The target was 2'-deoxynucleoside 5'-phosphate N-hydrolase 1 from Poeciliinae.

Target sequence: VHFYQEGPAGGDRAIHDRDLAWLQQSDVVVAEVTQPSLGVGYELGRAVDMKEKKVLCLFRPSSGRALSAMIRGATDGRRLLVVDYSEEQLEAVLDWFFSSLQSV

Starting nanobody, numbered sequentially along the chain: QVQLQESGGGLVQAGGSLRLSCAASGIIENVIAKAWYRQTPGKQRERIAIIRPGRPPEYVDSVKGRFTISRDDAKNTMYLQMNSLIPEDTAVYYCNLLKIRDQRVEEFWGRGTQVTVSS

Predicted starting complex, target first:
């Protein structure tokens, strides 16, 4: 038997489209990537393909976790940067990153 | 590699002044912080002044108003002007530099220069 049923309209699609529009409007993305997140990984993948977007990924190796090769290997030193940091170093890394945006 | 060399230390009477220099050589790219530390025997090394990109210099309270950190980027040299010196400022002074290389923060230190303030 063929059964056709429509699910709730605008639910997950509306959430996705809103969050993607927010990402597209941002000039800069800073993501803390120590804890794995499928949503963050998806947004980073989309952000890398967006023109003129600068992305900083921050990973804390003291967590004992390993950063996914899909993120660590995606860095090109230009639009997507990955930096391993400690809590002591975090403020200096952020200051450096935002200062570098102004020199472009 | 980055190499740091301090100079300008010495013996000075209380109330006097000294100017320390820290010359940096090697690959000086992606620098995220430059700082001065000092250490007295039996104590941990203390950061007393720091420069970060896009921010004003910061100082610990014990030196604020008396010490001034500055830099000359054309010479890759950082300075510490120390005024109104007191015997408690007696220490070995170290230059420190942080940079990003290969997704990591790297830290570099000079050999240190002795400052002795006599009463």
């Amino acid at each position: 038997v063929h059964f056709y049923q429509e699910g709730p309209a605008g639910g997950d699609r509306a959430i996705h489209d809103r969050d993607l529009a927010w990402l597209q409007q941002s000039d800069v993305v800073v993501a803390e990537v120590t804890q794995p997140s499928l949503g963050v990984g998806y947004e980073l993948g989309r952000a890398v393909d967006m023109k003129e977007k600068k992305v900083l990924c921050l990973f804390r190796p003291s967590s004992g976790r390993a950063l996914s090769a899909m993120i660590r290997g995606a860095t090109d030193g230009r639009r997507l940067l990955v930096v391993d940091y400690s809590e002591e170093q975090l403020e200096a890394v952020l200051d450096w990153f935002f200062s570098s945006l102004q020199s472009v | 590699q980055v190499q740091l060399q301090e100079s300008g230390g010495g013996l000075v009477q209380a109330g006097g002044s000294l100017r320390l220099s820290c010359a940096a050589s090697g690959i000086i790219e992606n620098v995220i912080a430059k700082a001065w530390y000092r250490q007295t025997p039996g104590k941990q090394r203390e950061r007393i002044a720091i420069i970060r990109p896009g921010r004003p210099p910061e100082y610990v309270d014990s030196v604020k108003g008396r010490f001034t950190i500055s830099r000359d980027d054309a010479k890759n040299t950082m300075y510490l002007q120390m005024n109104s010196l007191i015997p408690e400022d007696t220490a070995v002074y170290y230059c420190n530099l942080l940079k990003i290389r290969d997704q990591r923060v790297e830290e570099f230190w000079g050999r240190g220069t002795q400052v002795t303030v006599s009463s």

Every structure and binding outcome described here was computed, and none came from measurement.

## Trial 1

A33E+I100W improved predicted binding over the starting design and became the incumbent. In CDR1, Glu33 packed against target Ala92, which alanine had only grazed. In CDR3, Trp100 kept isoleucine's contacts with target Val83 and Trp96 and added a hydrogen bond to the Val82 backbone. Binder Pro53 lost its packing on target Trp96, and binder Glu58 no longer lay near the like-charged target Glu91. Closer packing and less repulsion may both have helped, but neither change was tested alone.

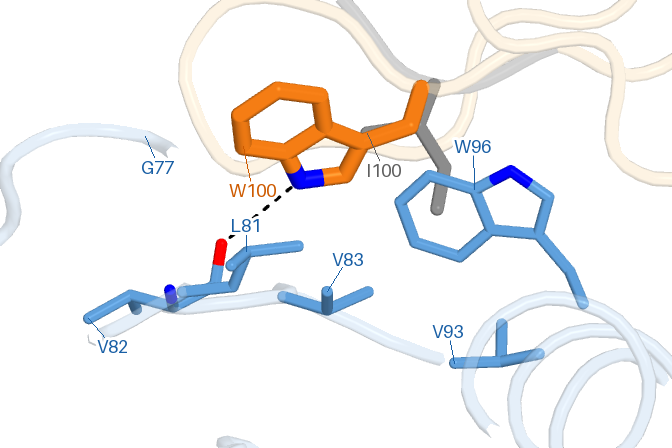
I100W near target Val82, Val83 and Trp96, with the old side chain gray, the new one orange and target residues blue. Here and below, any dashes link polar atoms that lie close in one sampled model; the description keeps to bonds found in a majority of the models.

## Trial 2

R52Y+P53S caused a large predicted loss. Arg52 in CDR2 had packed along a target helix and formed salt bridges with its Glu91 and Asp95, whereas tyrosine only brushed Asp95. Ser53, like proline, made little contact. Removing a positive charge from this acidic patch was the likelier cause, even though binder Arg55 gained a bridge to Glu91.

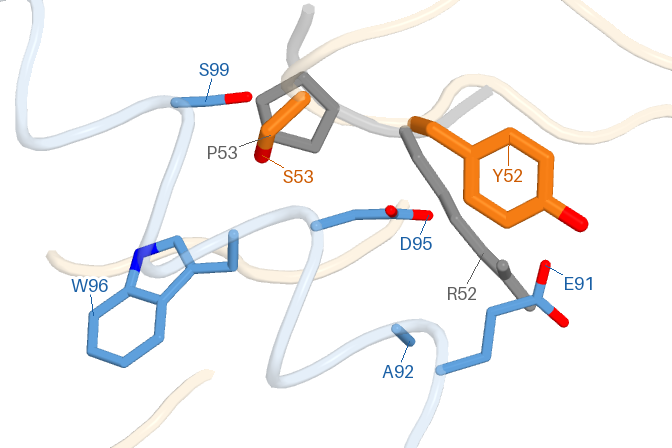
R52Y+P53S beside target Glu91, Asp95 and Trp96.

## Trial 3

I32V+V105H was a much poorer predicted binder. Ile32 in CDR1 had covered target Ala92, Val93 and Trp96, and Val105 in CDR3 had rested on target Gln89. The variant could not be placed reliably, so contacts did not explain the loss.

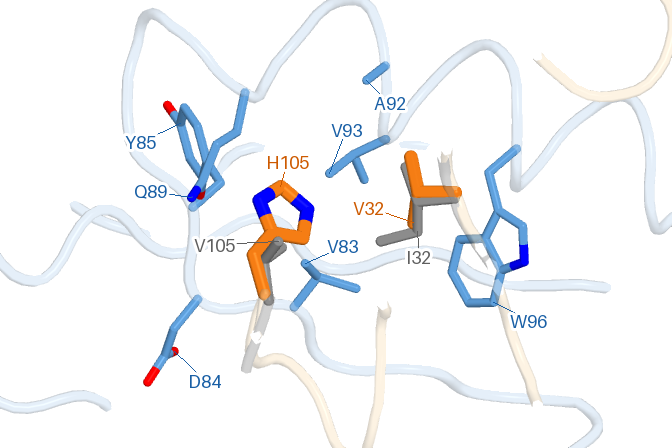
I32V+V105H overlaid on the incumbent's pose, with target Gln89, Val93 and Trp96.

## Trial 4

Predicted binding was reduced by R52P+G54N. Pro52 made no consistent contact, forfeiting both of arginine's salt bridges, and binder Asn30 and Arg55 lost packing as well. Asn54 gained packing on target Ser99, and binder Pro53 on target Trp96, but these apparently could not replace the charge pairing.

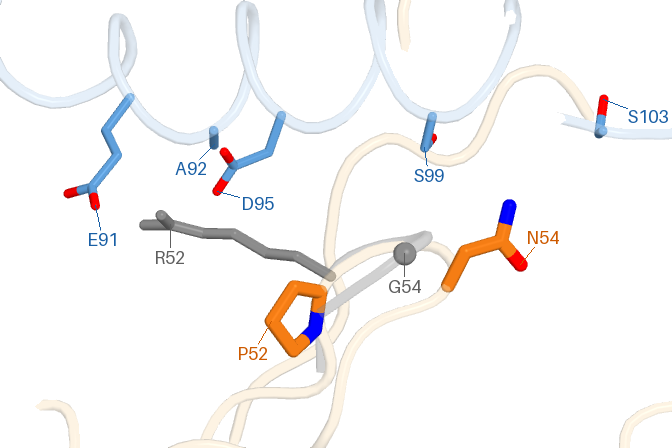
R52P+G54N near target Glu91, Asp95 and Ser99.

## Trial 5

With R52W+V105L, predicted binding fell sharply, and no dependable pose emerged. Tryptophan could not supply arginine's charge to target Glu91 and Asp95, and leucine added bulk where valine had met target Gln89. Either could have been responsible.

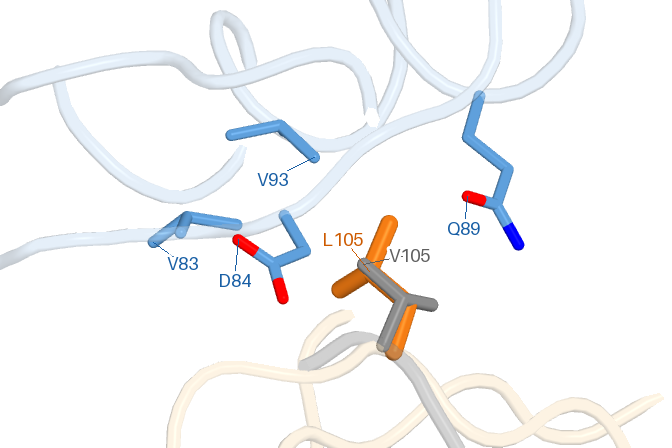
V105L with target Val83, Gln89 and Val93.

## Trial 6

I32A+W100V left predicted binding essentially unchanged, and the incumbent was retained. Ala32 still packed on target Ala92 and Trp96 but no longer reached Val93. Val100 held target Val83 and Trp96 without the hydrogen bond to Val82. Small nonpolar side chains thus seemed adequate here, which argued against crediting the first gain to tryptophan alone.

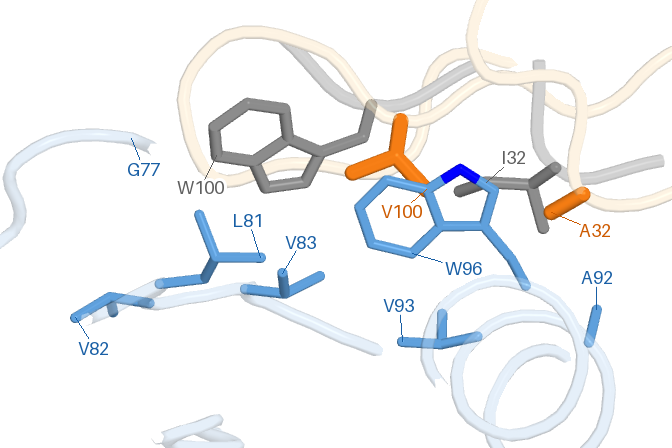
I32A+W100V against target Val83, Ala92 and Trp96.

## Trial 7

A large predicted loss followed R52T+G54D. The binding geometry was too uncertain to assign contacts. Threonine removed the charge that had paired with target Glu91 and Asp95, while aspartate made CDR2 more negative still, plausibly a poor match for that acidic helix.

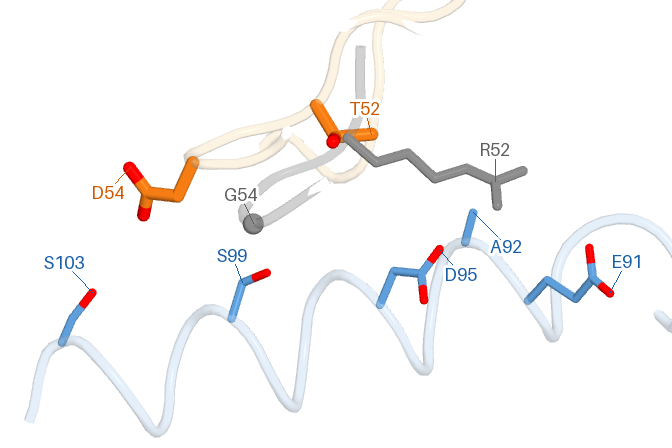
R52T+G54D near target Glu91, Asp95 and Ser99.

## Trial 8

V31S+R104N greatly reduced predicted binding and yielded no trustworthy pose. Val31 in CDR1 had only skimmed target Trp96, and Arg104 in CDR3 had packed on target Asp84. These modest contacts did not readily account for so large an effect.

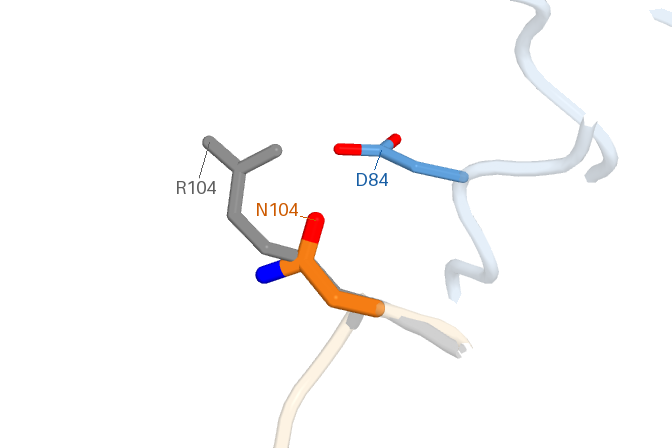
R104N beside target Asp84.

## Trial 9

E58K+Q103D produced a predicted gain and became the incumbent. Binder Glu58 had lacked a stable contact, whereas Lys58 formed a salt bridge with target Glu91. In CDR3, Asp103 replaced glutamine's hydrogen bonds to target Arg72 with a salt bridge, keeping the packing on Val82 and the backbone hydrogen bond with Asp84. Each change supplied a complementary charge, a likely basis for the gain, though their shares were not separated.

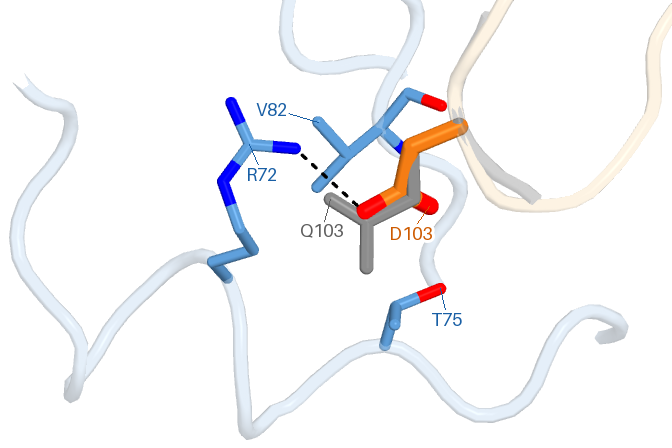
Q103D with target Arg72, Thr75 and Val82.

## Trial 10

D103N+R104L was a far poorer predicted binder, with no well-defined pose. Asparagine kept aspartate's shape but lacked the charge that had paired with target Arg72. Binder Arg104 had contacted target Asp84 only lightly in the incumbent, yet both variants replacing it lost a reliable pose, hinting at a role beyond direct contact.

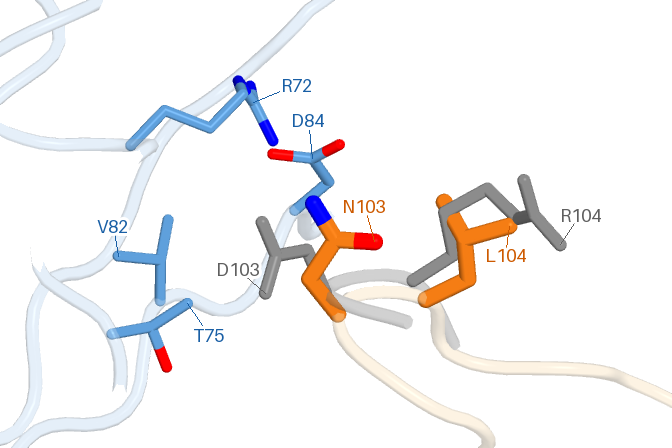
D103N+R104L near target Arg72, Val82 and Asp84.

## Trial 11

Predicted binding dropped steeply with P53V+V105S. Val53 remained peripheral, while Ser105 left target Gln89 to pack on Asp84 and hydrogen-bond to its backbone. Binder Arg47, Leu98 and Trp100 gained contacts, but binder Asp103 lost its hold on target Arg72 and Val82, and binder Arg52 its packing on target Asp95. The interface appeared to have shifted at the expense of more useful interactions.

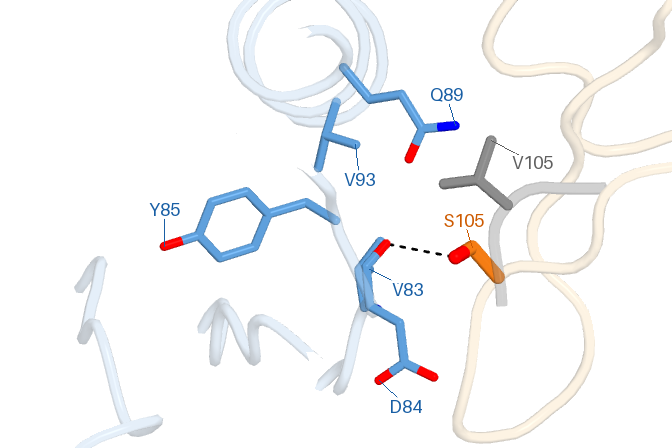
V105S among target Val83, Asp84 and Gln89.

## Trial 12

R55N+V105L gave a large predicted loss. In CDR2, Asn55 gave up arginine's salt bridge and packing with target Asp95. Leu105 moved from target Gln89 to Val83, Tyr85 and Val93. Binder Tyr37 and Leu98 gained contacts, but binder Asn30, Ile32 and Trp100 lost some of theirs. The extra hydrophobic packing apparently did not offset the missing charge and the rearrangement.

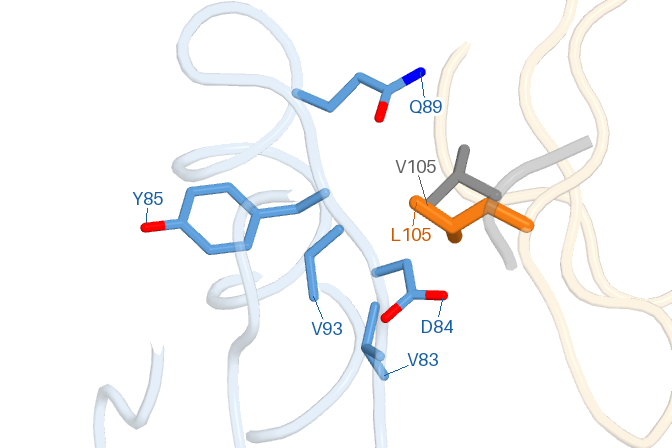
V105L among target Val83, Tyr85 and Val93.

## Trial 13

P53L+K58R markedly reduced predicted binding. Arg58 preserved the bridge to target Glu91, and Leu53 added packing and a backbone hydrogen bond at target Ser99. However, binder Asn30 left target Trp96, and binder Trp100 lost its bond to target Val82 while gaining Leu81. These exchanges did not clearly explain the size of the loss, and proline may have helped shape CDR2.

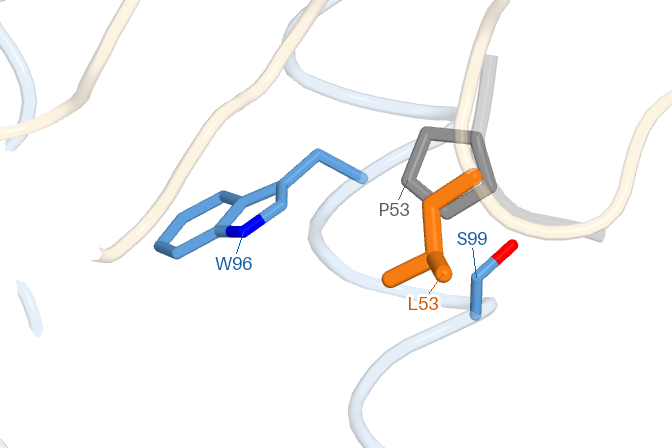
P53L beside target Trp96 and Ser99.

## Trial 14

I32M+G54S made a much poorer predicted binder. Met32 retained target Val93 and Trp96 but lost Ala92, and Ser54 had no lasting contact. Binder Trp100 lost its hydrogen bond to target Val82, and binder Asp103 its packing there. The longer methionine may have displaced CDR3, or CDR2 may have needed glycine's flexibility.

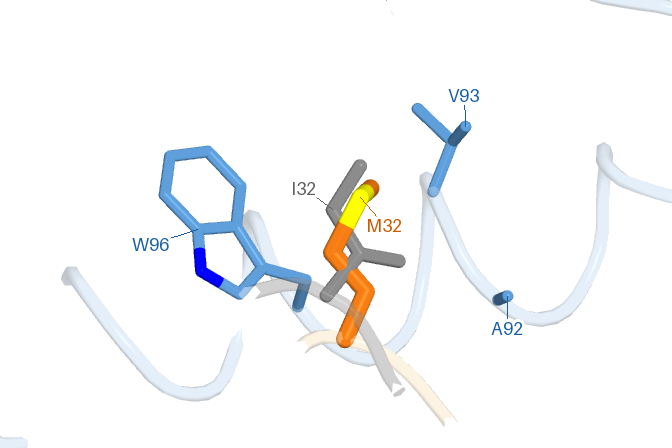
I32M against target Ala92, Val93 and Trp96.

## Trial 15

K58Y+D103Y resulted in a predicted loss. Tyr58 made no persistent contact, while Tyr103 packed on target Arg72, Val82 and Asp84 and kept the backbone hydrogen bond. The salt bridges to target Glu91 and Arg72 were both gone, suggesting that aromatic packing was an inadequate substitute for charge.

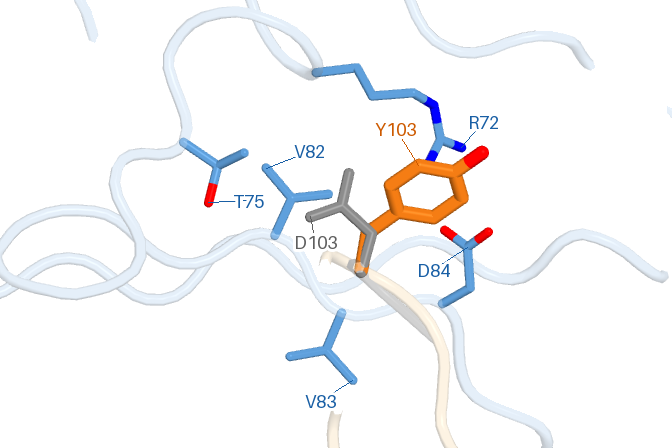
D103Y with target Arg72, Val82 and Asp84.

## Trial 16

I32L+W100R reduced predicted binding. Both new side chains packed only on target Trp96: Leu32 lost Ala92 and Val93, and Arg100 lost Val83 and the bond to Val82. Binder Asn30 also left Trp96. Coverage of this hydrophobic patch had thinned, and a charged arginine probably suited it poorly.

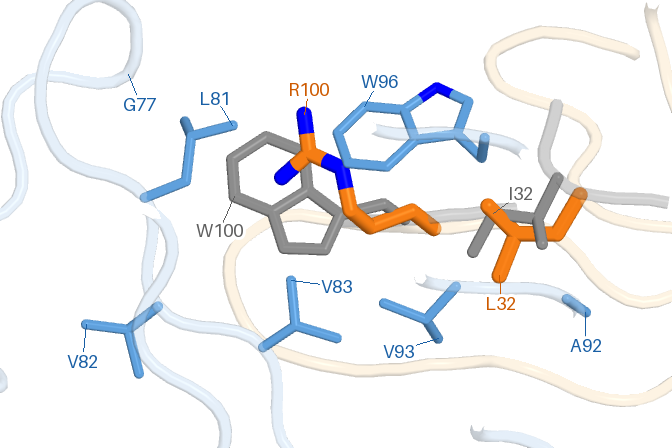
I32L+W100R near target Val83, Val93 and Trp96.

## Trial 17

I32D+R52L led to a large predicted loss, with no credible pose. It put a charge where isoleucine had met the nonpolar target Ala92, Val93 and Trp96, and removed one from beside target Glu91 and Asp95. Both mismatches could have contributed.

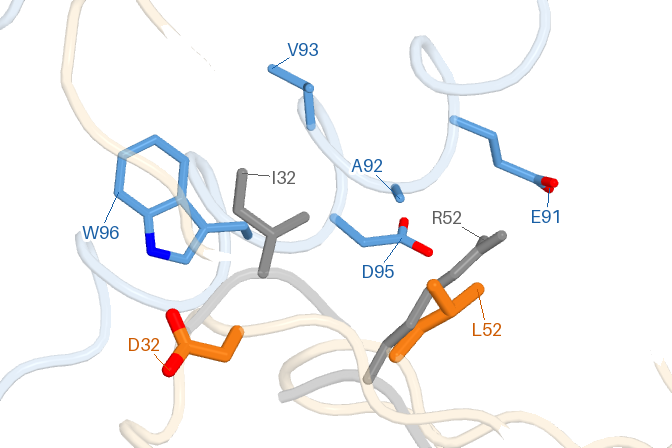
I32D+R52L overlaid on the incumbent's pose, with target Glu91, Asp95 and Trp96.

## Final design

The best design came from trial 9 and carried A33E+E58K+I100W+Q103D. It was a far better predicted binder than the start, although its interface was modelled with only moderate confidence.

Final sequence: QVQLQESGGGLVQAGGSLRLSCAASGIIENVIEKAWYRQTPGKQRERIAIIRPGRPPKYVDSVKGRFTISRDDAKNTMYLQMNSLIPEDTAVYYCNLLKWRDDRVEEFWGRGTQVTVSS

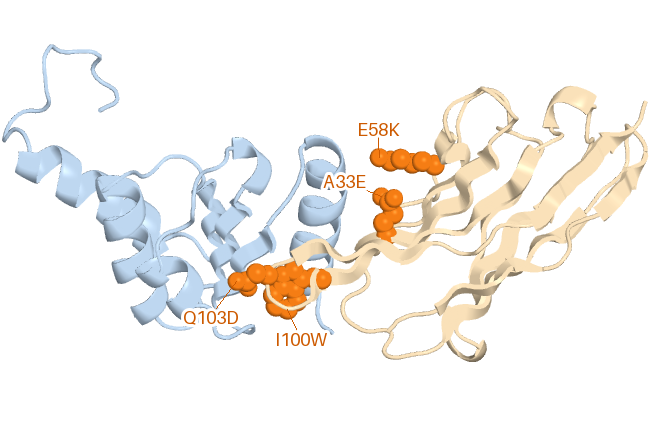
The final complex, with the target pale blue, the binder pale orange and side chains differing from the start as orange spheres.

## What the predictions favored

The predictions favored complementary charges around a hydrophobic center. Binder Arg52, Arg55 and Lys58 met the target's acidic Glu91 and Asp95, and every variant lacking Arg52 had reduced predicted binding. On the target's neighboring strand, binder Asp103 made a backbone hydrogen bond with Asp84 while its side chain paired with helical Arg72.

The target patch of Val83, Ala92, Val93 and Trp96 was best served by nonpolar residues at binder positions 32 and 100, either isoleucine with tryptophan or alanine with valine. Binder Asn30 and Glu33 added flanking contacts, and compact Val105 rested on target Gln89.

The predictions disfavored neutralizing the salt bridges, placing charge at binder position 32 or 100, and replacing binder Pro53, Gly54, Arg104 or Val105, even where a replacement made new contacts. Because all changes came in pairs, these preferences for individual positions remained inferences.